# A helical minibinder for a hydrogenase expression/formation protein

The starting design is a 64-residue, three-helix minibinder that rests its first and third helices against a loop-rich face of a bacterial hydrogenase expression/formation protein. All structures here are models, and every effect on binding comes from a calculation, not an experiment.

Target: MTNISTEEQFGGIEYAGSESPRIDLHAIYDDYENSIVVLGVGNILLTDEGLGVHVVEDLKANYTFTPQISLIDGGTMGMELLTYMRGMKKILLIDAVNGGEAPGTIYEFPHRELEQYFTDHISVHEVGMQDILRIRAIQENPLEDAIVIGVEPESLDVGFEPSAPVQKALPEVKERVLRVLRGWGVQIEPK

Starting binder: MTKKEKLKAYAKLLNGLYVQAKYGTDEQVEEFIKIAEKLRPEVDQELIDEMMKFVLKAWEKRKQ

Folding the sequences together gives this model.
């Protein structure tokens, strides 16, 4: 037995920080030509941290979009996926945001305010949009627009459903997402 | 580590499995399940089983 590790008995620390899953880039590359991306980030096992994922999955289930857009459940690795989307020009990020307001408060940060959002470390997850923006600039493929829609969480404990105040906020979050997409020229029809 | 801390750390590990369940190959998912089972903490087994089930639903849905 050579794989015994007392450090790994508490291994969530080591694994949470160092052992990201490998991703089949071929499953993602087929979507990389779409110019508009909606990205939901966060851990769906941590209650409100996963709210962006829930919104993206609801949009996938309930609407069609013309022209085609990418609706990405990014988990906590969604930002790294963006480095492979060379056709992307506009991104809408949906995230849990610690803005210091009551749980369920909705935030909307337009492109010009994104530096403040990332500098203040408002996101509740570990993935940094700033690093993705820097990588895209180095690749000479900068974004034309970016918007963050965020919700103040009530709980980040283990749990599979958003908290009550976040659940109450999600219809408005969805409407704001649809409004942004329409402003970007996307035609949206219910399924 | 407290029980709560162990569960949150495991939830972070399983979010990685969730991403593989959505986008990885079946072999990659099977490999991560083995890793996750080796690292299963000795707390709250019913909740851990629920987390695993929740994560693997994405894999089942993808196969359809």
């Amino acid at each position: 037995m050579t794989n015994i590790s007392t450090e790994e008995q508490f291994g969530g620390i080591e694994y949470a920080g160092s052992e990201s899953p490998r991703i089949d880039l071929h499953a993602i590359y087929d979507d990389y030509e779409n110019s508009i991306v909606v990205l939901g980030v966060g851990n769906i096992l941590l209650t409100d941290e996963g709210l962006g994922v829930h919104v993206v999955e609801d949009l996938k289930a309930n609407y069609t979009f013309t022209p085609q857009i990418s609706l990405i459940d990014g988990g906590t690795m969604g930002m790294e996926l963006l480095t492979y989307m060379r056709g992307m020009k506009k991104i809408l990020l949906i995230d849990a945001v610690n803005g210091g307001e009551a749980p369920g408060t909705i935030y909307e940060f337009p492109h010009r305010e994104l530096e403040q959002y990332f500098t203040d470390h408002i996101s509740v997850h570990e993935v940094g949009m700033q690093d993705i923006l820097r990588i895209r600039a180095i690749q000479e493929n900068p974004l034309e627009d970016a918007i963050v829609i965020g919700v103040e969480p009530e709980s980040l404990d283990v749990g599979f459903e958003p908290s009550a105040p976040v659940q109450k906020a999600l219809p408005e979050v969805k409407e704001r997402v649809l409004r942004v997409l329409r402003g970007w020229g996307v035609q949206i029809e219910p399924k | 580590m407290t029980k709560k801390e162990k569960l949150k750390a495991y939830a972070k590990l399983l979010n990685g499995l969730y991403v593989q369940a959505k986008y990885g190959t079946d072999e990659q998912v099977e490999e991560f399940i083995k890793i996750a089972e080796k690292l299963r903490p000795e707390v709250d087994q019913e909740l851990i089983d629920e987390m695993m089930k929740f994560v693997l639903k994405a894999w089942e849905k993808r196969k359809q």

Helix 1 runs along the target's Asn43 to Leu46 loop, with the binder's Lys4 and Lys8 near the target's Asp157 at one end, Asn15 against Thr76 in the middle, and Tyr18, Lys22 and Tyr23 around Asp73 at the other. Helix 3 covers a hydrophobic patch formed by the target's Ile44, Leu45, Val158 and Phe160. Each round mutates the baseline, the best design so far, and is compared with it.

## The hydrophobic patch and the ends of helix 1

Round 1 combines Met1 to Ile, Glu42 to Leu, Leu47 to His and Met51 to Ala, and computed binding drops sharply. The variant has no reliable pose. Positions 1 and 42 lie in binder loops without steady target contact, whereas Leu47 and Met51 on helix 3 cover the target's Val158 and Phe160, with Met51 also reaching Leu45. Making one polar and the other small plausibly strips away hydrophobic packing, although no single mutation can be blamed.

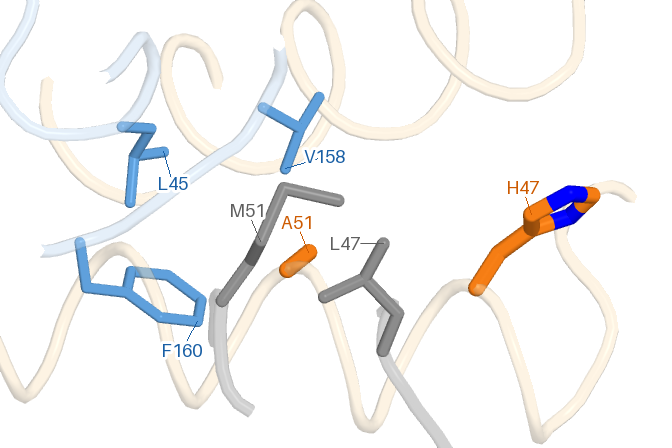
Met51 to Ala and Leu47 to His, laid onto the earlier pose, with old side chains gray, new ones orange and the target's Leu45, Val158 and Phe160 blue. Here and below, any dashes link polar atoms that lie close in one sampled model; the description keeps to bonds found in a majority of the models.

Round 2 changes Lys22 to Gln on helix 1, and predicted binding is about the same. The lysine forms salt bridges with the target's Glu57 and Asp73 but also sits near the like-charged Lys60. Glutamine trades all this for a hydrogen bond to Asp73, so the lost attraction and the relieved repulsion may roughly cancel. The baseline keeps Lys22.

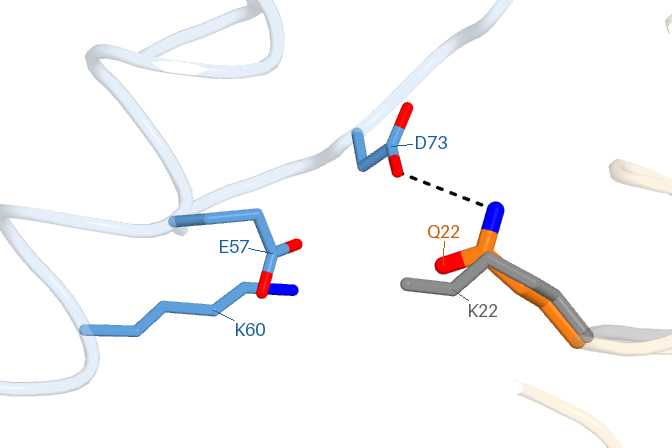
Lys22 to Gln beside the target's Glu57, Lys60 and Asp73.

In round 3, Glu50 to Tyr on helix 3 is disfavored by the calculation. Glutamate rests against the target's Phe160, and tyrosine reaches Leu45 as well, but the binder shifts. Helix 3 picks up other contacts, while the binder's Ala11 leaves the target's Leu46, Tyr18 leaves Ile44 and Met51 leaves Val158. The new packing seems to come at the expense of the original fit.

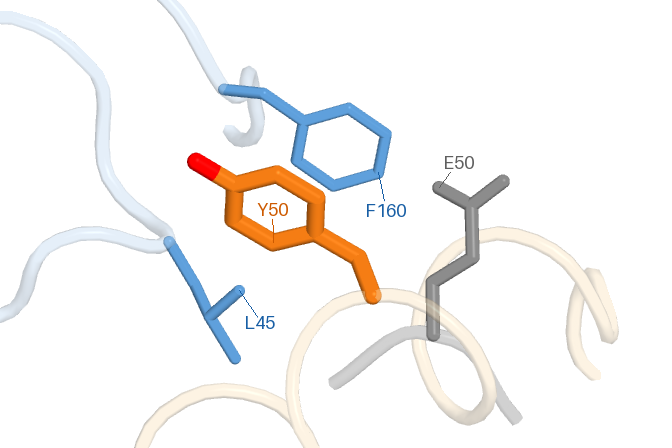
Glu50 to Tyr near the target's Leu45 and Phe160, with the old binder laid onto the new pose.

Round 4 swaps Lys8 for Glu and is predicted to weaken binding. This helix 1 lysine lies against the target's Leu46 and donates a hydrogen bond to the backbone of Leu156. Glutamate does neither and puts a negative charge beside the target's Asp157. That repulsion may help explain why the pose moves.

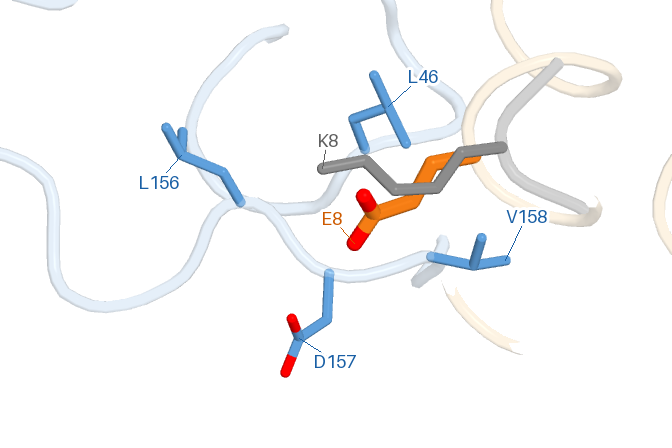
Lys8 to Glu among the target's Leu46, Leu156, Asp157 and Val158.

Round 5 brings Ala9 to Lys, Val19 to Leu, Gln20 to Glu and Ala58 to Pro, and computed binding goes up. On helix 1, Lys9 makes a salt bridge with the target's Glu7, where alanine had no steady contact. Val19 only grazed the target, but the longer leucine settles against Ile23 and Met77. Glu20 keeps glutamine's contact with the target's Pro21 and adds a hydrogen bond to the Arg22 backbone. Position 58, on helix 3, has no steady contact before or after. The credit cannot be divided, and all four mutations enter the baseline.

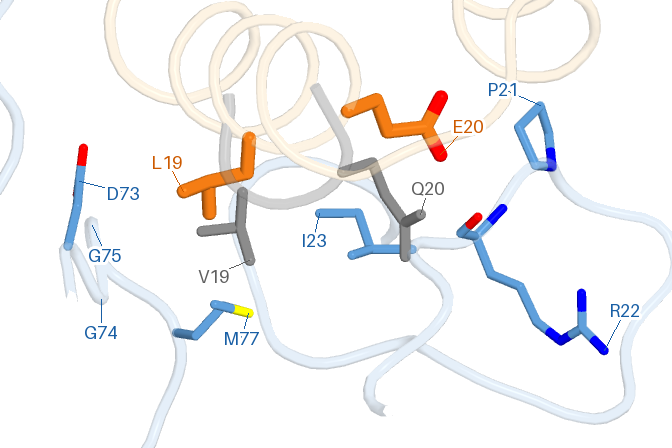
Val19 to Leu and Gln20 to Glu near the target's Pro21, Arg22, Ile23 and Met77.

## Around the target's Thr76, Asp73 and Phe160

Round 6, Asn15 to Leu, is predicted to impair binding severely. In the middle of helix 1, the asparagine nestles against the target's Asn43 and Thr76 and hydrogen-bonds to Thr76. Leucine touches both, plus Gly75, but its side chain cannot form that bond. The binder moves, breaking the contacts of its Lys8 with Leu46 and its Leu14 with Leu45, along with the hydrogen bond from Tyr18 to Asp73. A greasy side chain appears to suit this polar spot poorly.

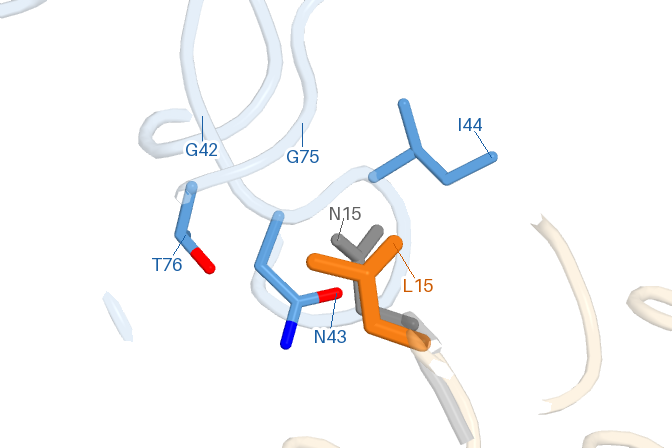
Asn15 to Leu against the target's Asn43, Gly75 and Thr76.

Round 7 tries Asn15 to Thr, and computed binding again falls steeply. Threonine preserves the contacts with the target's Asn43 and Thr76, hydrogen bond included, yet the pose still changes. The binder's Lys8 exchanges Leu46 for a salt bridge with Asp157, and Tyr18 loses its packing against Asp73. A hydrogen bond alone is evidently not enough, and asparagine's length and shape probably matter too.

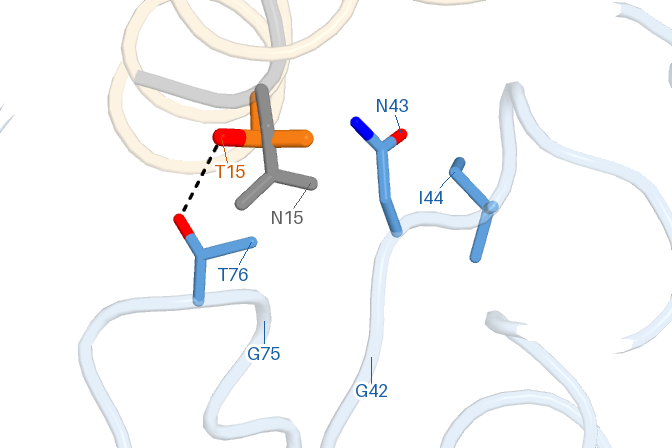
Asn15 to Thr against the target's Asn43 and Thr76.

With Tyr18 to Phe in round 8, computed binding goes down. The ring on helix 1 still lies against the target's Ile44, but without the hydroxyl, both the hydrogen bond and the packing with Asp73 disappear. The binder's Glu20 also lets go of the Arg22 backbone. Tyrosine seems to fit because it serves a hydrophobic neighbor and an acidic one at once.

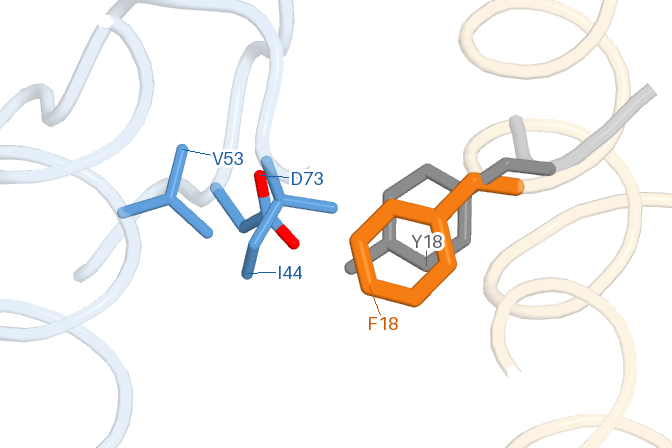
Tyr18 to Phe beside the target's Ile44, Val53 and Asp73.

Round 9 replaces Glu50 with Leu, which the calculation strongly disfavors. Leucine might seem a natural partner for the target's Phe160, yet the model no longer places the binder with confidence, leaving no contacts to explain the result. Taken with round 3, it suggests that this helix 3 position prefers its glutamate to a more hydrophobic side chain.

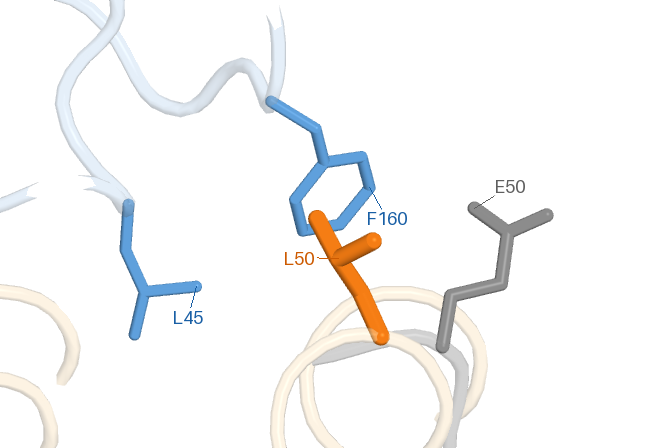
Glu50 to Leu, laid onto the earlier pose, near the target's Leu45 and Phe160.

In round 10, Lys22 to Asn leaves predicted binding essentially unchanged. The short asparagine only brushes the target's Asp73, so both salt bridges vanish, as does the close approach to Lys60. As with glutamine, the lysine's charge pairs appear to be worth little overall. Lys22 stays in the baseline.

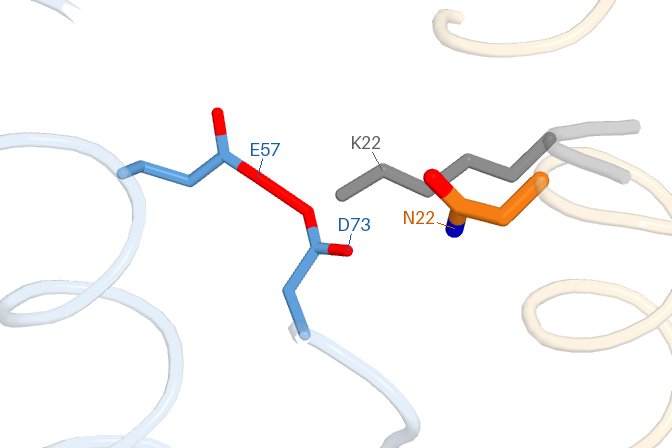
Lys22 to Asn near the target's Glu57 and Asp73.

Round 11 turns Asn15 into Arg and is predicted to weaken binding. Arginine gives up the hydrogen bond to the target's Thr76 but gains one to the Gly42 backbone, plus a salt bridge with Asp73. The binder is displaced, however: its Lys8 and Leu14 come off Leu46 and Leu45, and Tyr18 switches its hydrogen bond from Asp73 to Glu57. All three replacements move the pose, suggesting that Asn15 helps set how helix 1 sits.

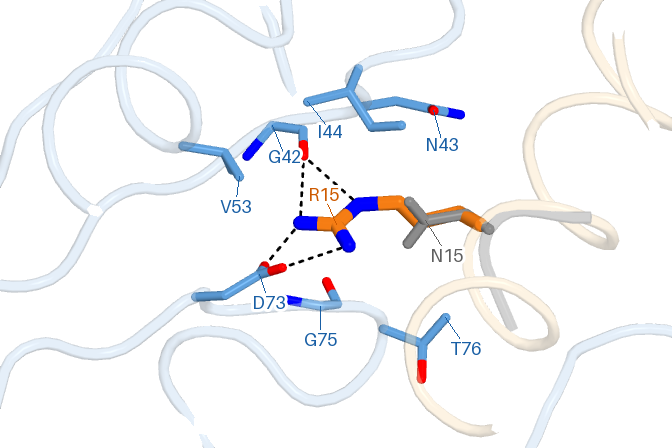
Arg in place of Asn15, with the target's Gly42, Asn43, Asp73, Gly75 and Thr76.

## The rim of the interface

Round 12 mutates Leu19 to Asn, with little effect on computed binding. Where leucine presses against the target's Ile23 and Met77, asparagine just skims Gly75 and Met77. The pose shifts and neighboring helix 1 residues lose some contacts, apparently at little cost. Leucine's packing is therefore unlikely to explain round 5 by itself, though the baseline retains it.

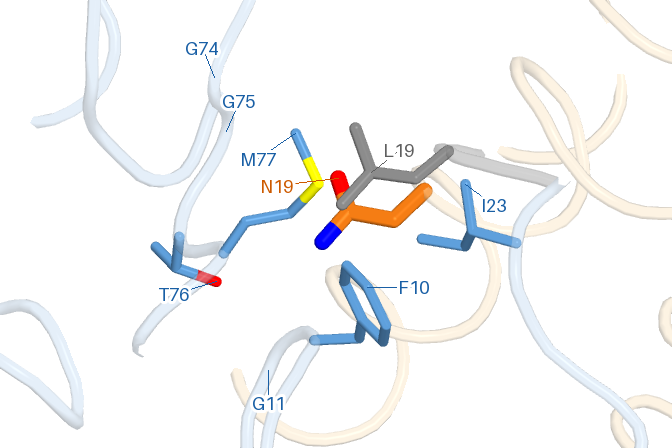
Leu19 to Asn near the target's Ile23, Gly75 and Met77.

Round 13 shortens Glu42 to Asp, and the calculation favors it. Neither side chain makes steady contact with the target, so the interface offers no explanation. Position 42 lies in a binder loop, where aspartate could conceivably support the local backbone shape. Asp42 joins the baseline.

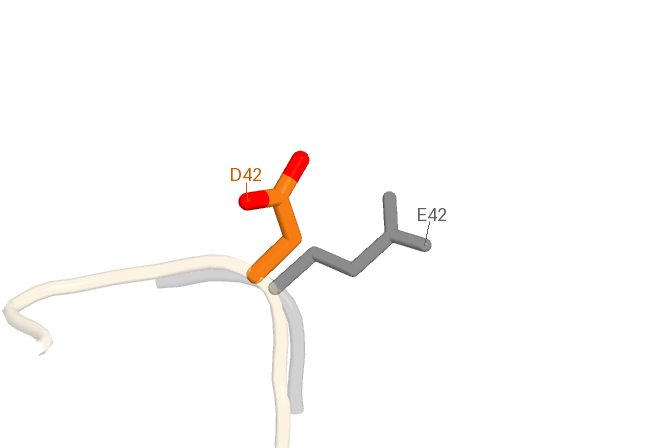
Glu42 to Asp, with no target residue close enough to be drawn.

## Around the target's Leu45 and Leu46

In round 14, Phe54 to Lys is predicted to improve binding. This helix 3 phenylalanine touches the target's Ile44, Leu45 and Phe160, while lysine touches only Phe160. Elsewhere, the binder's Leu19 loses Ile23. Reduced packing does not account for a gain, but one possibility is that a flexible chain with a water-facing charge fits the edge of the patch more easily than a rigid ring. Lys54 is carried forward.

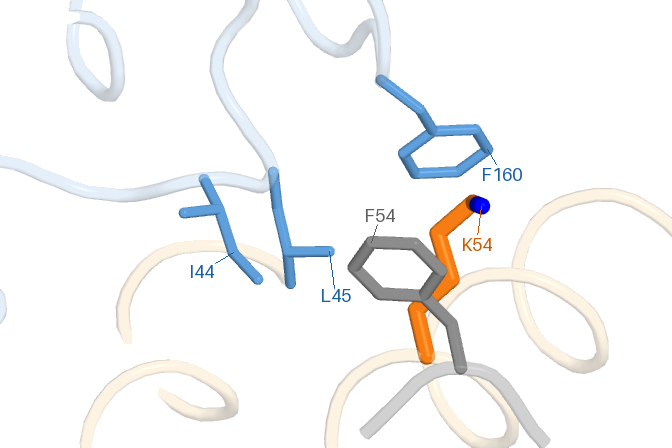
Phe54 to Lys beside the target's Ile44, Leu45 and Phe160.

Round 15, Leu14 to Glu, sends computed binding far down. Both side chains reach from helix 1 to the target's Leu45, but with glutamate the binder repositions. The likely problem is a charge pressed against a hydrophobic residue, where it sheds water without gaining a partner.

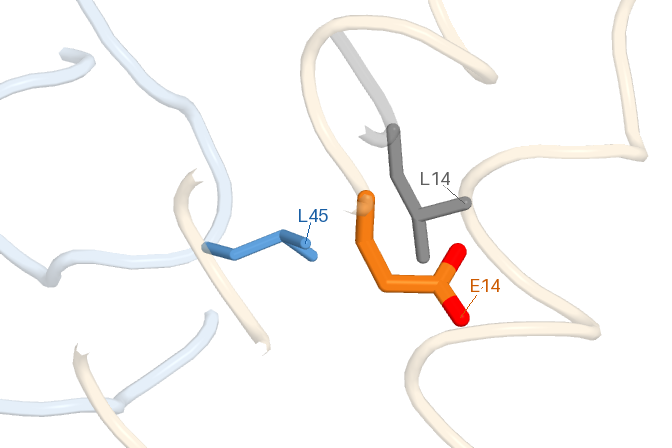
Leu14 to Glu against the target's Leu45.

Round 16 exchanges Lys8 for Met, and predicted binding holds about level. Methionine loses the hydrogen bond to the target's Leu156 backbone, but still lies against Leu46 and also touches Asp157. Alongside round 4, this suggests that a long side chain without negative charge matters more here than the hydrogen bond. The baseline keeps Lys8.

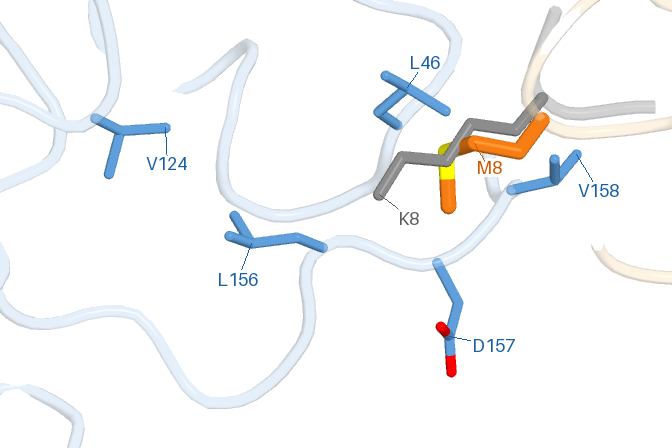
Lys8 to Met among the target's Leu46, Leu156 and Asp157.

Round 17 combines Ala11 to Gln, Lys12 to Glu, Glu50 to Asp and Lys54 to Met, and is predicted to weaken binding greatly. No dependable pose emerges. In the baseline, Ala11 tucks against the target's Leu45 and Leu46 while its backbone hydrogen-bonds to Asn43, Lys12 leans on Leu46, and Glu50 and Lys54 touch Phe160. Glutamine may crowd the space that alanine occupies, but the other mutations could also be responsible.

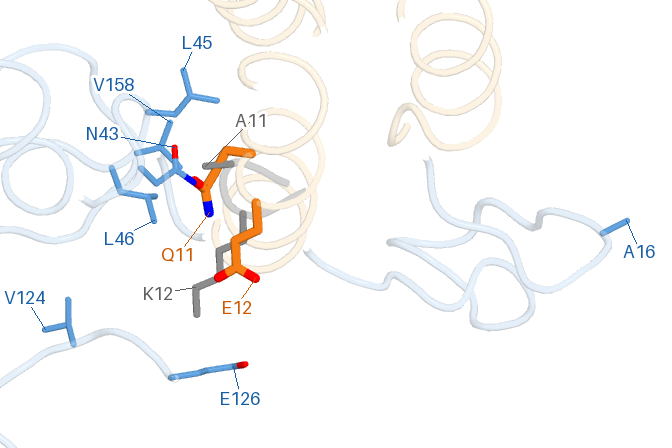
Ala11 to Gln and Lys12 to Glu near the target's Asn43, Leu45 and Leu46.

## What this target wants

The best design is the baseline from round 14, which carries Lys9, Leu19, Glu20, Asp42, Lys54 and Pro58. Its predicted binding is far better than the starting design's, and its interface is modelled with confidence. The contacts that Lys9 and Glu20 made in round 5 are absent from this model, and Gln28 on helix 2 now hydrogen-bonds to the target's Arg22 backbone.

Final binder: MTKKEKLKKYAKLLNGLYLEAKYGTDEQVEEFIKIAEKLRPDVDQELIDEMMKKVLKPWEKRKQ

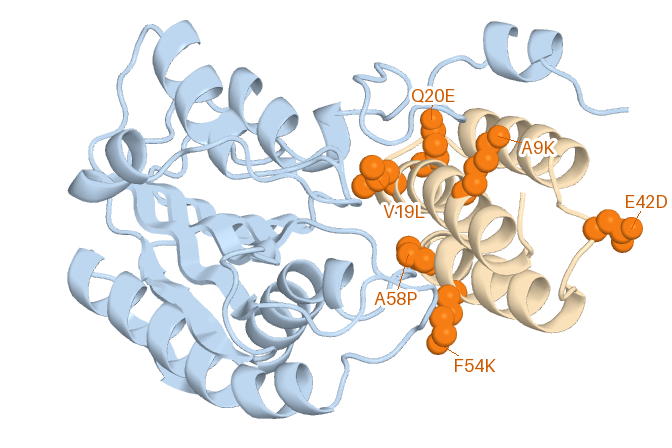
The final complex, with the target pale blue, the binder pale orange and side chains that differ from the start as orange spheres.

The predictions favor a binder anchored by the middle of helix 1: hydrophobic Leu14 on the target's Leu45, Asn15 fitted against Asn43 and Thr76, and Tyr18 with its ring on Ile44 and its hydroxyl on Asp73. Position 8 suits a long lysine or methionine over the target's Leu46. A small Ala11 and hydrophobic Leu47 and Met51 also look worth keeping, though they were changed only in groups.

Beside the target's Phe160, the calculation prefers charged residues, Glu50 and Lys54, and away from the interface it prefers Asp to Glu at position 42. Positions 19 and 22 tolerate the neutral polar replacements tried. The changes it disfavors are a negative charge at 8 or 14, loss of the hydroxyl at 18, leucine or tyrosine at 50, and every tested substitute for Asn15, even one that adds contacts.